# A nanobody against a VOC family protein

The surface the nanobody covered was a helix lined with aspartates and alanines, together with the glutamate-bearing loop that follows it. It belongs to our target, a VOC family protein from Pseudomonadota. Every structure and every verdict on binding here came from computation, not from experiment.

Target sequence: MILYTTLGSSDLARSKTFYDAVLTPLGATIVHDDDHAIGYRAGAGPSAGLMLMTPHNGAPASHGNGVMVALAADSPDQVDDIYDAAMATELATCEGEPGERDCVPGLYAAYFRDPDGNKLGALYFGPGPA

Starting nanobody: EVQVVESGGGLVQPGGSLRLSCAASGFSLANRNIYVGWYRQAPGNQHERVAIITNDIVIEYPDSVKGRFTISRDNAKNTGYLQMNSLKSEDTAVYYCAAISYRRDIPSYWGQGTQVTVSS

Folding the sequences together gives this model.
């Protein structure tokens, strides 16, 4: 359904430092890299592509209120790994440490913002309570 | 007692090598939420992170040490390492090991530091 999602970047080198660290636990590789964009895709995974781009109109990048990109994780450990890697870049803002979320049975998630303020989640949907 | 202790510092000539060790006691480096970091401080400067590793993933080396320093950890020995090759005089500093958590309820621990001096 979704081929890829584009997020705005004001500094592609800074975005690359961040997303190389965050997406490594997901097995993602760079599939596009030029002066205006860096694109990632997980090889065999179900993930859609993620593209970091300088804005087409030339204005500074912004983040949309209420927008979040949810990264699919295969386990709670992978959610932890993604969150910890994001924090270790010193470029992220915490929006919620890894943990179970009462609102959805079996959801284990963490939330953070990238260096441009784009919100991401790392989410694992487990079997839920019996 | 809960701590990390550095060892392996000393005097070395330019172009030489040293291997620093970071022995953890009172807690386990095998905890998935614990990073091993190496920091250095030259006189008059703030701490600079030179390497950090978790679960065998190195986040990034700064350009000043990239290609010359290698961080690693051995969870069975509860020890982190920093291999420093092709040392330069500007690498002279006190080197600190840190066991770092990015979670509020898990404390981080810093060592006392070990002096590395690169001089002819």
């Amino acid at each position: 359904m979704i081929l890829y999602t584009t997020l705005g970047s004001s500094d592609l080198a800074r975005s690359k430092t961040f997303y190389d660290a965050v997406l490594t636990p997901l097995g993602a590789t760079i599939v596009h890299d030029d002066d205006h964009a860096i694109g990632y895709r997980a090889g065999a995974g179900p993930s859609a592509g993620l593209m970091l781009m300088t804005p087409h109109n030339g204005a500074p990048a912004s983040h949309g209120n209420g927008v979040m990109v949810a990264l699919a994780a295969d386990s709670p450990d992978q959610v932890d790994d993604i969150y910890d890697a994001a924090m270790a870049t010193e470029l992220a803002t915490c929006e919620g440490e890894p943990g179970e979320r009462d609102c959805v049975p079996g959801l284990y998630a963490a939330y953070f913002r990238d260096p441009d303020g784009n919100k991401l989640g790392a989410l694992y949907f487990g079997p839920g309570p019996a | 007692e809960v701590q990390v202790v550095e060892s392996g510092g000393g005097l070395v000539q330019p172009g030489g090598s040293l291997r620093l060790s970071c022995a953890a006691s009172g807690f386990s480096l095998a905890n998935r939420n614990i990073y091993v970091g190496w920091y250095r401080q030259a006189p008059g400067n703030q701490h600079e992170r030179v390497a950090i590793i978790t679960n065998d993933i190195v986040i990034e080396y700064p350009d000043s040490v990239k290609g010359r320093f290698t961080i690693s950890r051995d969870n069975a020995k509860n020890t982190g390492y920093l291999q420093m090759n092709s040392l330069k005089s500007e690498d002279t500093a006190v080197y600190y090991c840190a066991a770092i958590s990015y979670r509020r309820d898990i404390p981080s621990y810093w060592g006392q530091g070990t002096q590395v001096t690169v001089s002819s």

Residues are numbered sequentially along each chain, not by an antibody scheme. Each variant was compared with the working design, the best one up to that point.

## 1. Ile59Tyr

We begin in CDR2 with Ile59Tyr, which scored below the starting design. Isoleucine had rested against target Ala88, whereas the variant could not be placed with confidence. A bulky aromatic ring may have fitted poorly against that part of the helix.

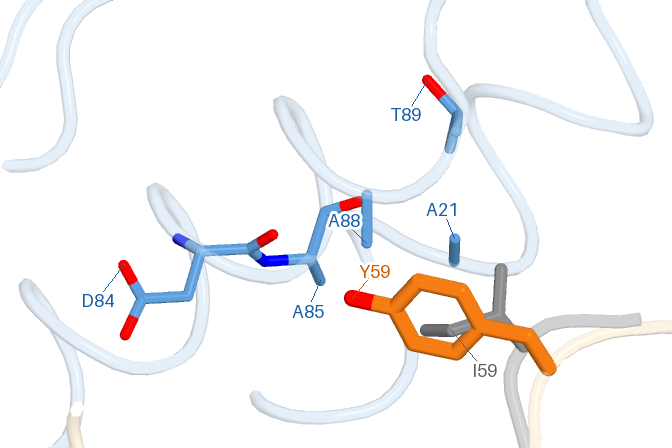
Ile59Tyr overlaid on the earlier pose, with the old side chain gray, the new one orange, and target residues including Ala88 and Thr89 blue. Only one of the repeated predictions is pictured each time, with dashes for its possible hydrogen bonds; the text counts only contacts that most of the models share.

## 2. Arg103Tyr

The predicted effect of Arg103Tyr, in CDR3, was negative. Arginine had formed salt bridges with target Asp80 and Asp84 and leaned on target Pro98. No reliable pose emerged with tyrosine, plausibly because a neutral ring cannot replace that charge pairing.

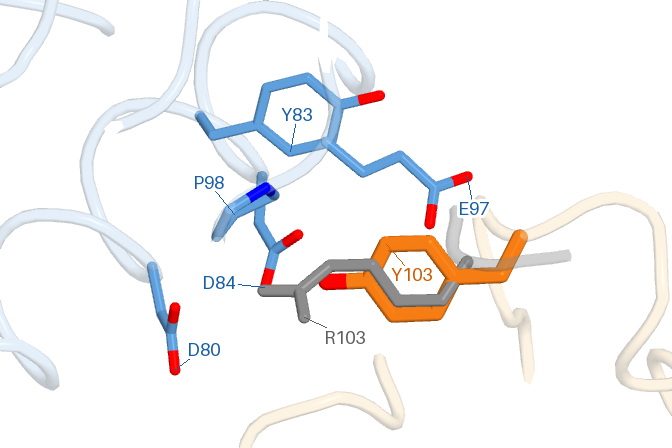
Arg103Tyr overlaid on the earlier pose, near target Asp80, Asp84 and Pro98.

## 3. Asn33Arg and Tyr102Asp

With Asn33Arg and Tyr102Asp, the nanobody was less likely to bind, by the model. Its Asn33, in CDR1, had only grazed target Asp80 and Asp84, while its Tyr102, in CDR3, had covered target Met87 and Ala88. The placement became uncertain, perhaps because a carboxylate suits that nonpolar patch poorly.

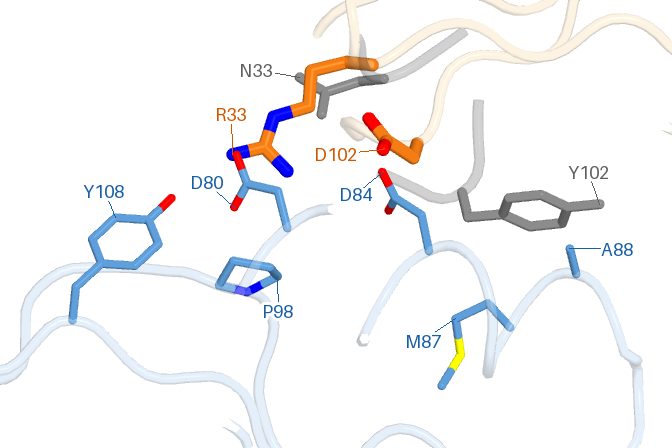
Asn33Arg and Tyr102Asp overlaid on the earlier pose, near target Asp80, Asp84, Met87 and Ala88.

## 4. Asn33Arg and Thr54Val

Pairing Asn33Arg with Thr54Val made the modelled interaction much stronger, and this became the working design. Arginine still only brushed target Asp80 and Asp84. In CDR2, where threonine had made no lasting contact, valine settled against target Ala85 and Ala88.

Nearby, binder Tyr35 traded its hydrogen bonds to the target backbone for one to the Asp84 side chain and left target Ala88, while binder Asn55 bonded to the backbone of target Asp81. Nonpolar packing and added positive charge may both have helped.

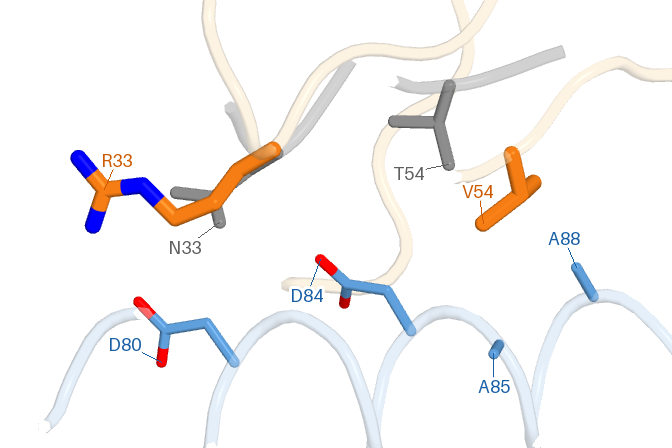
Asn33Arg and Thr54Val with target Asp80, Asp84, Ala85 and Ala88.

## 5. Tyr35Lys and Tyr102Met

Tyr35Lys with Tyr102Met scored far below the new working design. Binder Tyr35, in CDR1, had hydrogen-bonded to target Asp84, and binder Tyr102 had lain across target Asp84, Met87 and Ala88. No dependable pose remained, possibly because flexible chains could not stand in for the rings.

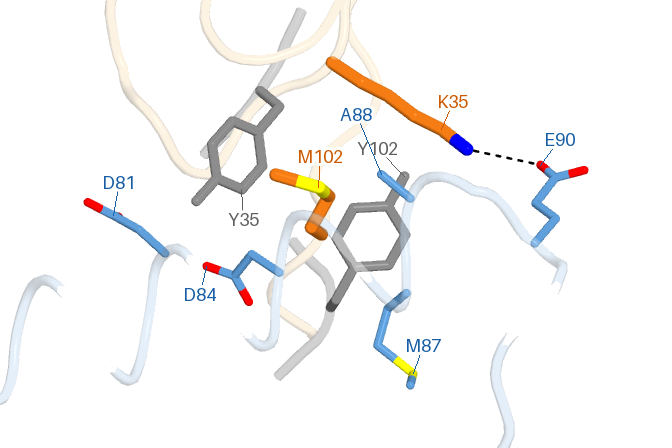
Tyr35Lys and Tyr102Met with target Asp84, Met87 and Ala88.

## 6. Arg33His and Tyr102Phe

Arg33His and Tyr102Phe left the modelled interaction about the same, and neither was kept. Histidine made a hydrogen bond to target Asp80, which arginine had hardly reached. Phenylalanine preserved tyrosine's packing against target Asp84, Met87 and Ala88, suggesting that the hydroxyl was dispensable, although opposing effects could have cancelled.

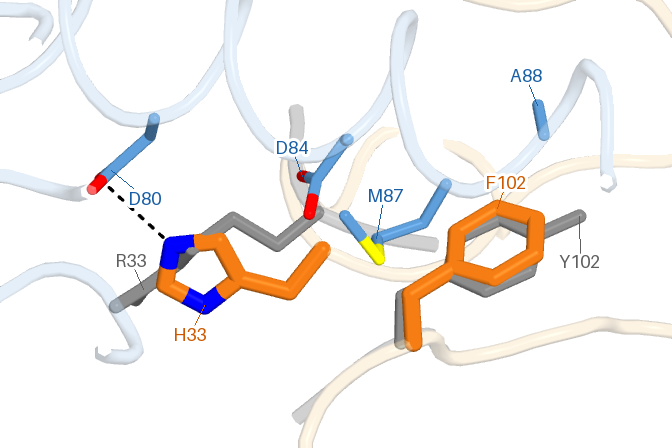
Arg33His and Tyr102Phe with target Asp80, Asp84, Met87 and Ala88.

## 7. Tyr102Leu and Arg104Asn

In CDR3, Tyr102Leu plus Arg104Asn had a negative predicted effect. Leucine touched the same target residues as tyrosine, and asparagine retained arginine's backbone hydrogen bond to target Glu97. Binder Asp105, however, now sat close to that glutamate. Repulsion between them may have contributed, though the contacts gave no clear answer.

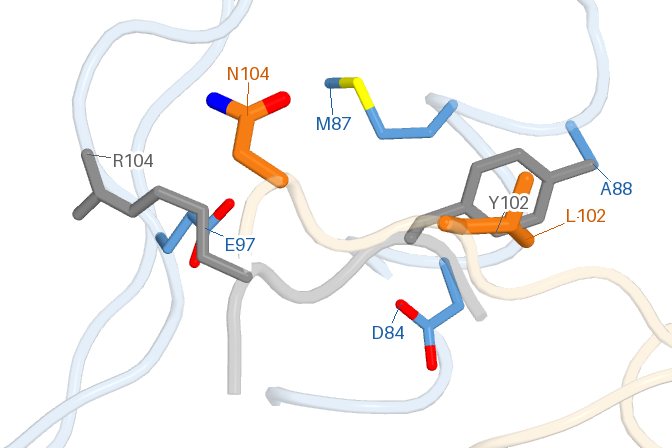
Tyr102Leu and Arg104Asn with target Asp84, Met87, Ala88 and Glu97.

## 8. Tyr102Gly and Arg104Tyr

At the same positions, Tyr102Gly and Arg104Tyr weakened the modelled interaction. Glycine scarcely reached the helix patch that the ring had covered, and binder position 104 lost its hold on target Glu97. Binder Arg33 gained salt bridges to target Asp77 and Asp81, apparently too little to compensate.

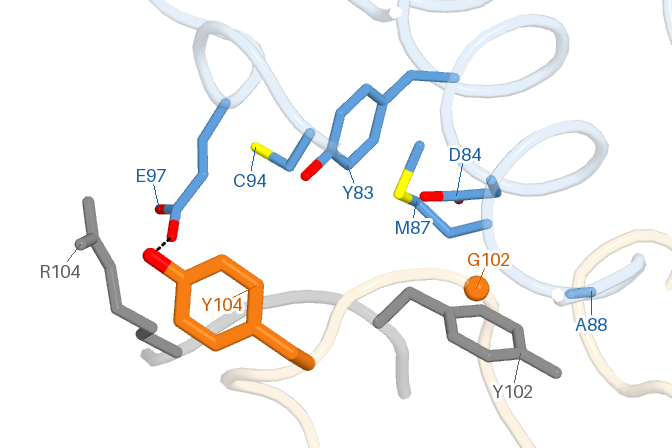
Tyr102Gly and Arg104Tyr with target Asp84, Met87, Ala88 and Glu97.

## 9. Val54Leu and Asn55Lys

Back in CDR2, Val54Leu and Asn55Lys made binding much less likely, by the model. Lysine formed a salt bridge with target Asp81, replacing asparagine's bond to its backbone. But leucine lost valine's packing against target Ala85 and Ala88, and the whole nanobody shifted. Either longer side chain may have been too large here.

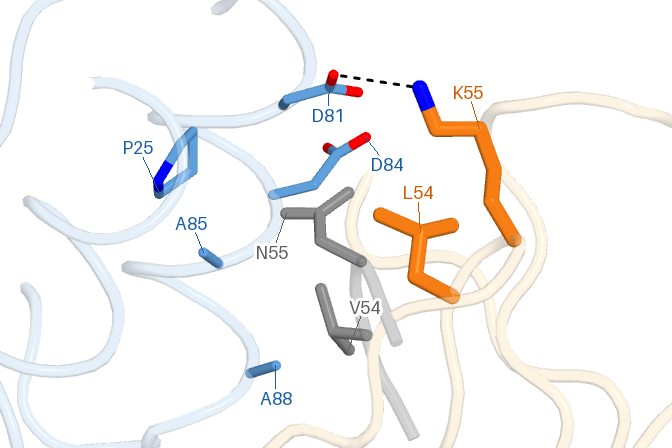
Val54Leu and Asn55Lys with target Asp81, Asp84, Ala85 and Ala88.

## 10. Arg33Asp

On its own, Arg33Asp had a strongly negative predicted effect. Arginine had merely skimmed target Asp80 and Asp84, yet aspartate left no convincing pose. Charges act without touching, so repulsion from those carboxylates is a reasonable inference.

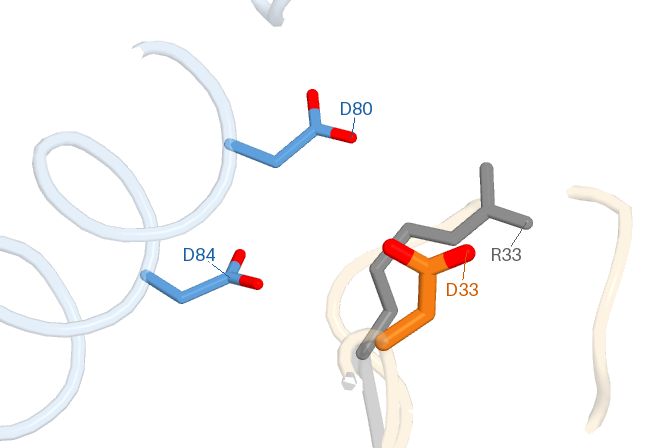
Arg33Asp overlaid on the earlier pose, near target Asp80 and Asp84.

## 11. Arg33Ile and Arg103Lys

The variant carrying Arg33Ile and Arg103Lys scored far below the working design. Isoleucine found no stable contact, and lysine bridged target Asp81 and Asp84 instead of Asp80 and Asp84. The nanobody moved, and its Arg32 lost target Asp77. Positive charge alone may not suffice at binder position 103, though the accompanying substitution clouds that reading.

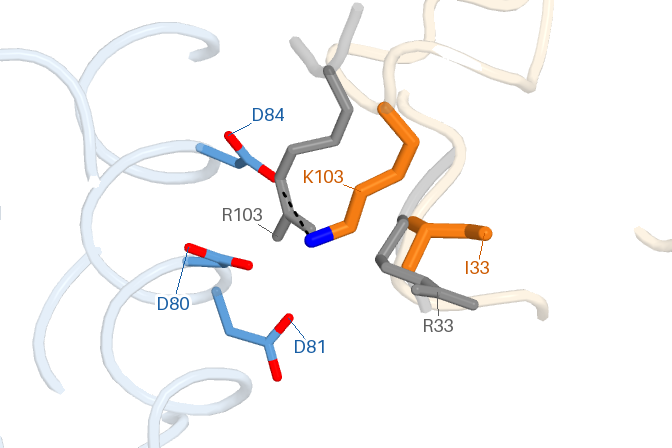
Arg33Ile and Arg103Lys near target Asp80, Asp81 and Asp84, with the old binder overlaid on the new pose.

## 12. Arg103Glu

With Arg103Glu, the modelled interaction got much weaker. Arginine had paired with target Asp80 and Asp84 and pressed against target Tyr83 and Pro98. The variant had no trustworthy placement, probably because glutamate turned attraction into repulsion.

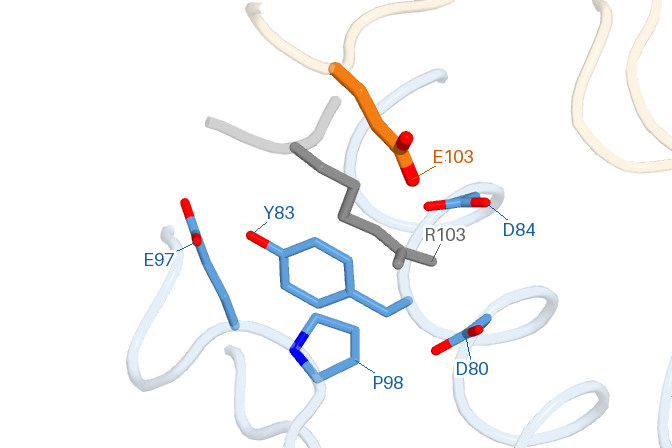
Arg103Glu with target Asp80, Tyr83, Asp84 and Pro98.

## 13. Arg32Glu and Ile59Ser

Arg32Glu and Ile59Ser left the nanobody far less likely to bind, by the model. Its Arg32, in CDR1, had bridged target Asp77 and Asp81, and its Ile59 had touched target Ala88 and Thr89. Charge reversal, lost nonpolar bulk or both could explain why the pose became uncertain.

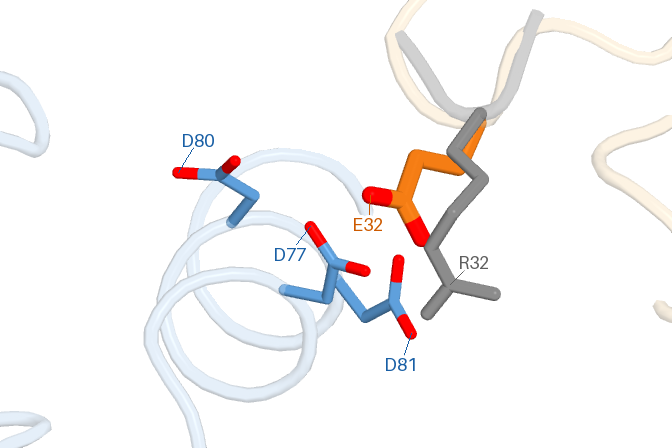
Arg32Glu overlaid on the earlier pose, near target Asp77, Asp80 and Asp81.

## 14. Tyr35Lys and Arg103Tyr

For Tyr35Lys with Arg103Tyr, the predicted effect was sharply negative. Both original residues had engaged target Asp84, and without them the model found no reliable arrangement. The added lysine apparently could not make up for the missing arginine.

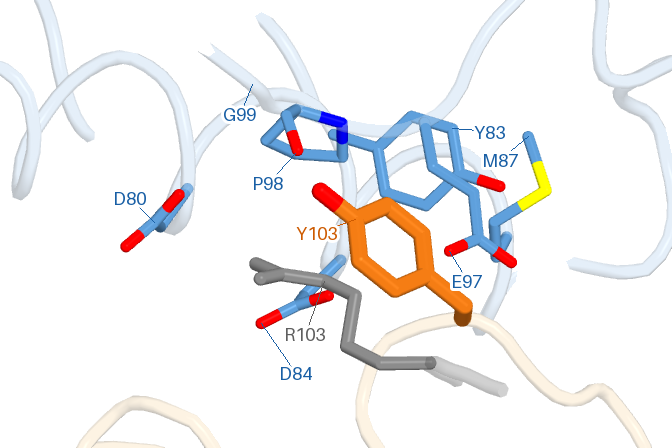
Arg103Tyr overlaid on the earlier pose, near target Asp80, Tyr83, Asp84 and Pro98.

## 15. Ile59Asp and Tyr102Ile

Together, Ile59Asp and Tyr102Ile scored far below the working design. The replaced side chains had both met target Ala88, and the variant could not be confidently positioned. Burying a charge there may have been costly, as may losing the ring.

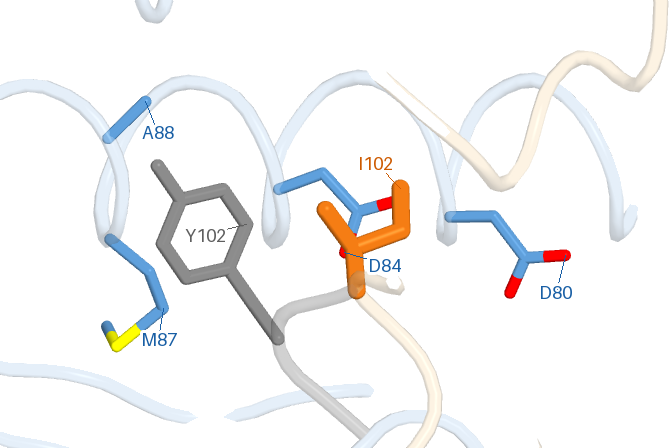
Tyr102Ile overlaid on the earlier pose, near target Asp84, Met87 and Ala88.

## 16. Tyr35Phe and Arg104Ser

Tyr35Phe and Arg104Ser had a positive predicted effect, and both were carried forward. Phenylalanine stayed against target Asp84 without tyrosine's hydrogen bond. Serine kept the backbone bond to target Glu97 and added one through its hydroxyl, while binder Ile57 reached target Pro25. A short donor may suit that glutamate, but neither substitution was tested alone.

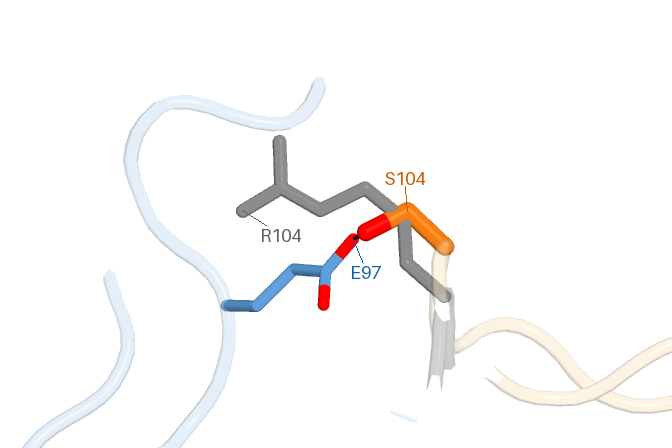
Arg104Ser with target Glu97.

## 17. Asn55Gly and Tyr102Val

After Asn55Gly and Tyr102Val, the modelled interaction was much weaker. Asparagine had hydrogen-bonded to target Asp81, and tyrosine had covered target Met87 and Ala88. No credible pose remained, perhaps because the smaller residues fell short of the helix.

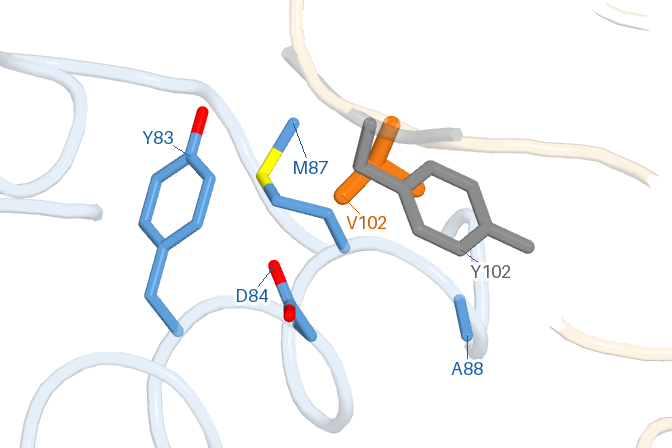
Tyr102Val with target Tyr83, Asp84, Met87 and Ala88.

## 18. Phe35His

Phe35His made the nanobody more likely to bind, by the model, and was kept. Histidine maintained the packing against target Asp84 and added a hydrogen bond to it. Binder Val54 regained target Ala85, and binder Tyr102 regained target Asp84. Tyrosine had also offered a hydrogen bond here, so histidine's merit may lie in supplying one from a smaller ring.

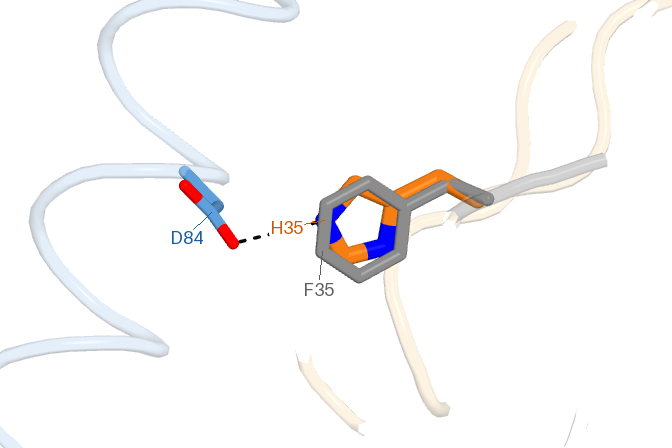
Phe35His with target Asp84.

## What the predictions favored

Variant 18 was the best overall and scored far above the start, with a confidently predicted interface. Its net substitutions were Asn33Arg, Tyr35His, Thr54Val and Arg104Ser.

Final nanobody: EVQVVESGGGLVQPGGSLRLSCAASGFSLANRRIHVGWYRQAPGNQHERVAIIVNDIVIEYPDSVKGRFTISRDNAKNTGYLQMNSLKSEDTAVYYCAAISYRSDIPSYWGQGTQVTVSS

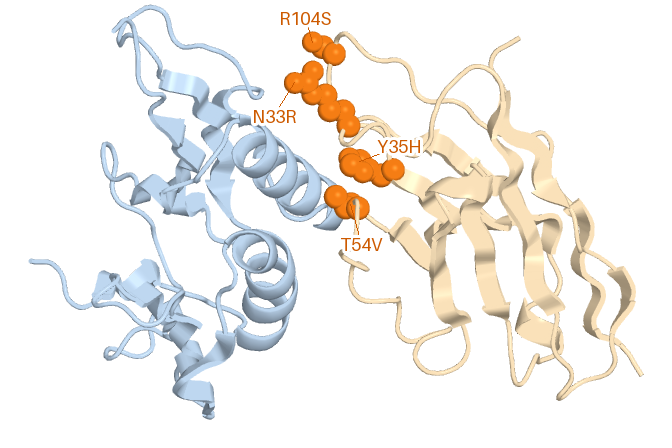
The final complex, with the target pale blue, the binder pale orange and side chains that differ from the start as orange spheres.

So what did this target want? The predictions favored arginines facing its acids. Binder Arg32 paired with target Asp77 and Asp81, binder Arg33 now with target Asp80, and binder Arg103 with target Asp80 and Asp84. The binder's framework Arg49, never varied, held target Glu90.

They also favored compact hydrogen-bonding side chains: binder His35, Asn55 and Ser104 met target Asp84, Asp81 and Glu97, respectively. Over target Ala85, Met87 and Ala88, they preferred nonpolar packing from binder Val54, Ile59 and an aromatic ring at 102, although much of that evidence came from paired substitutions.

The clearest things to avoid in the binder, by these predictions, were acids at 33 or 103 and tyrosine at 59 or 103. Paired substitutions also cautioned against acids at 32 or 59, lysine at 35, longer side chains at 54 and 55, and giving up the ring at 102.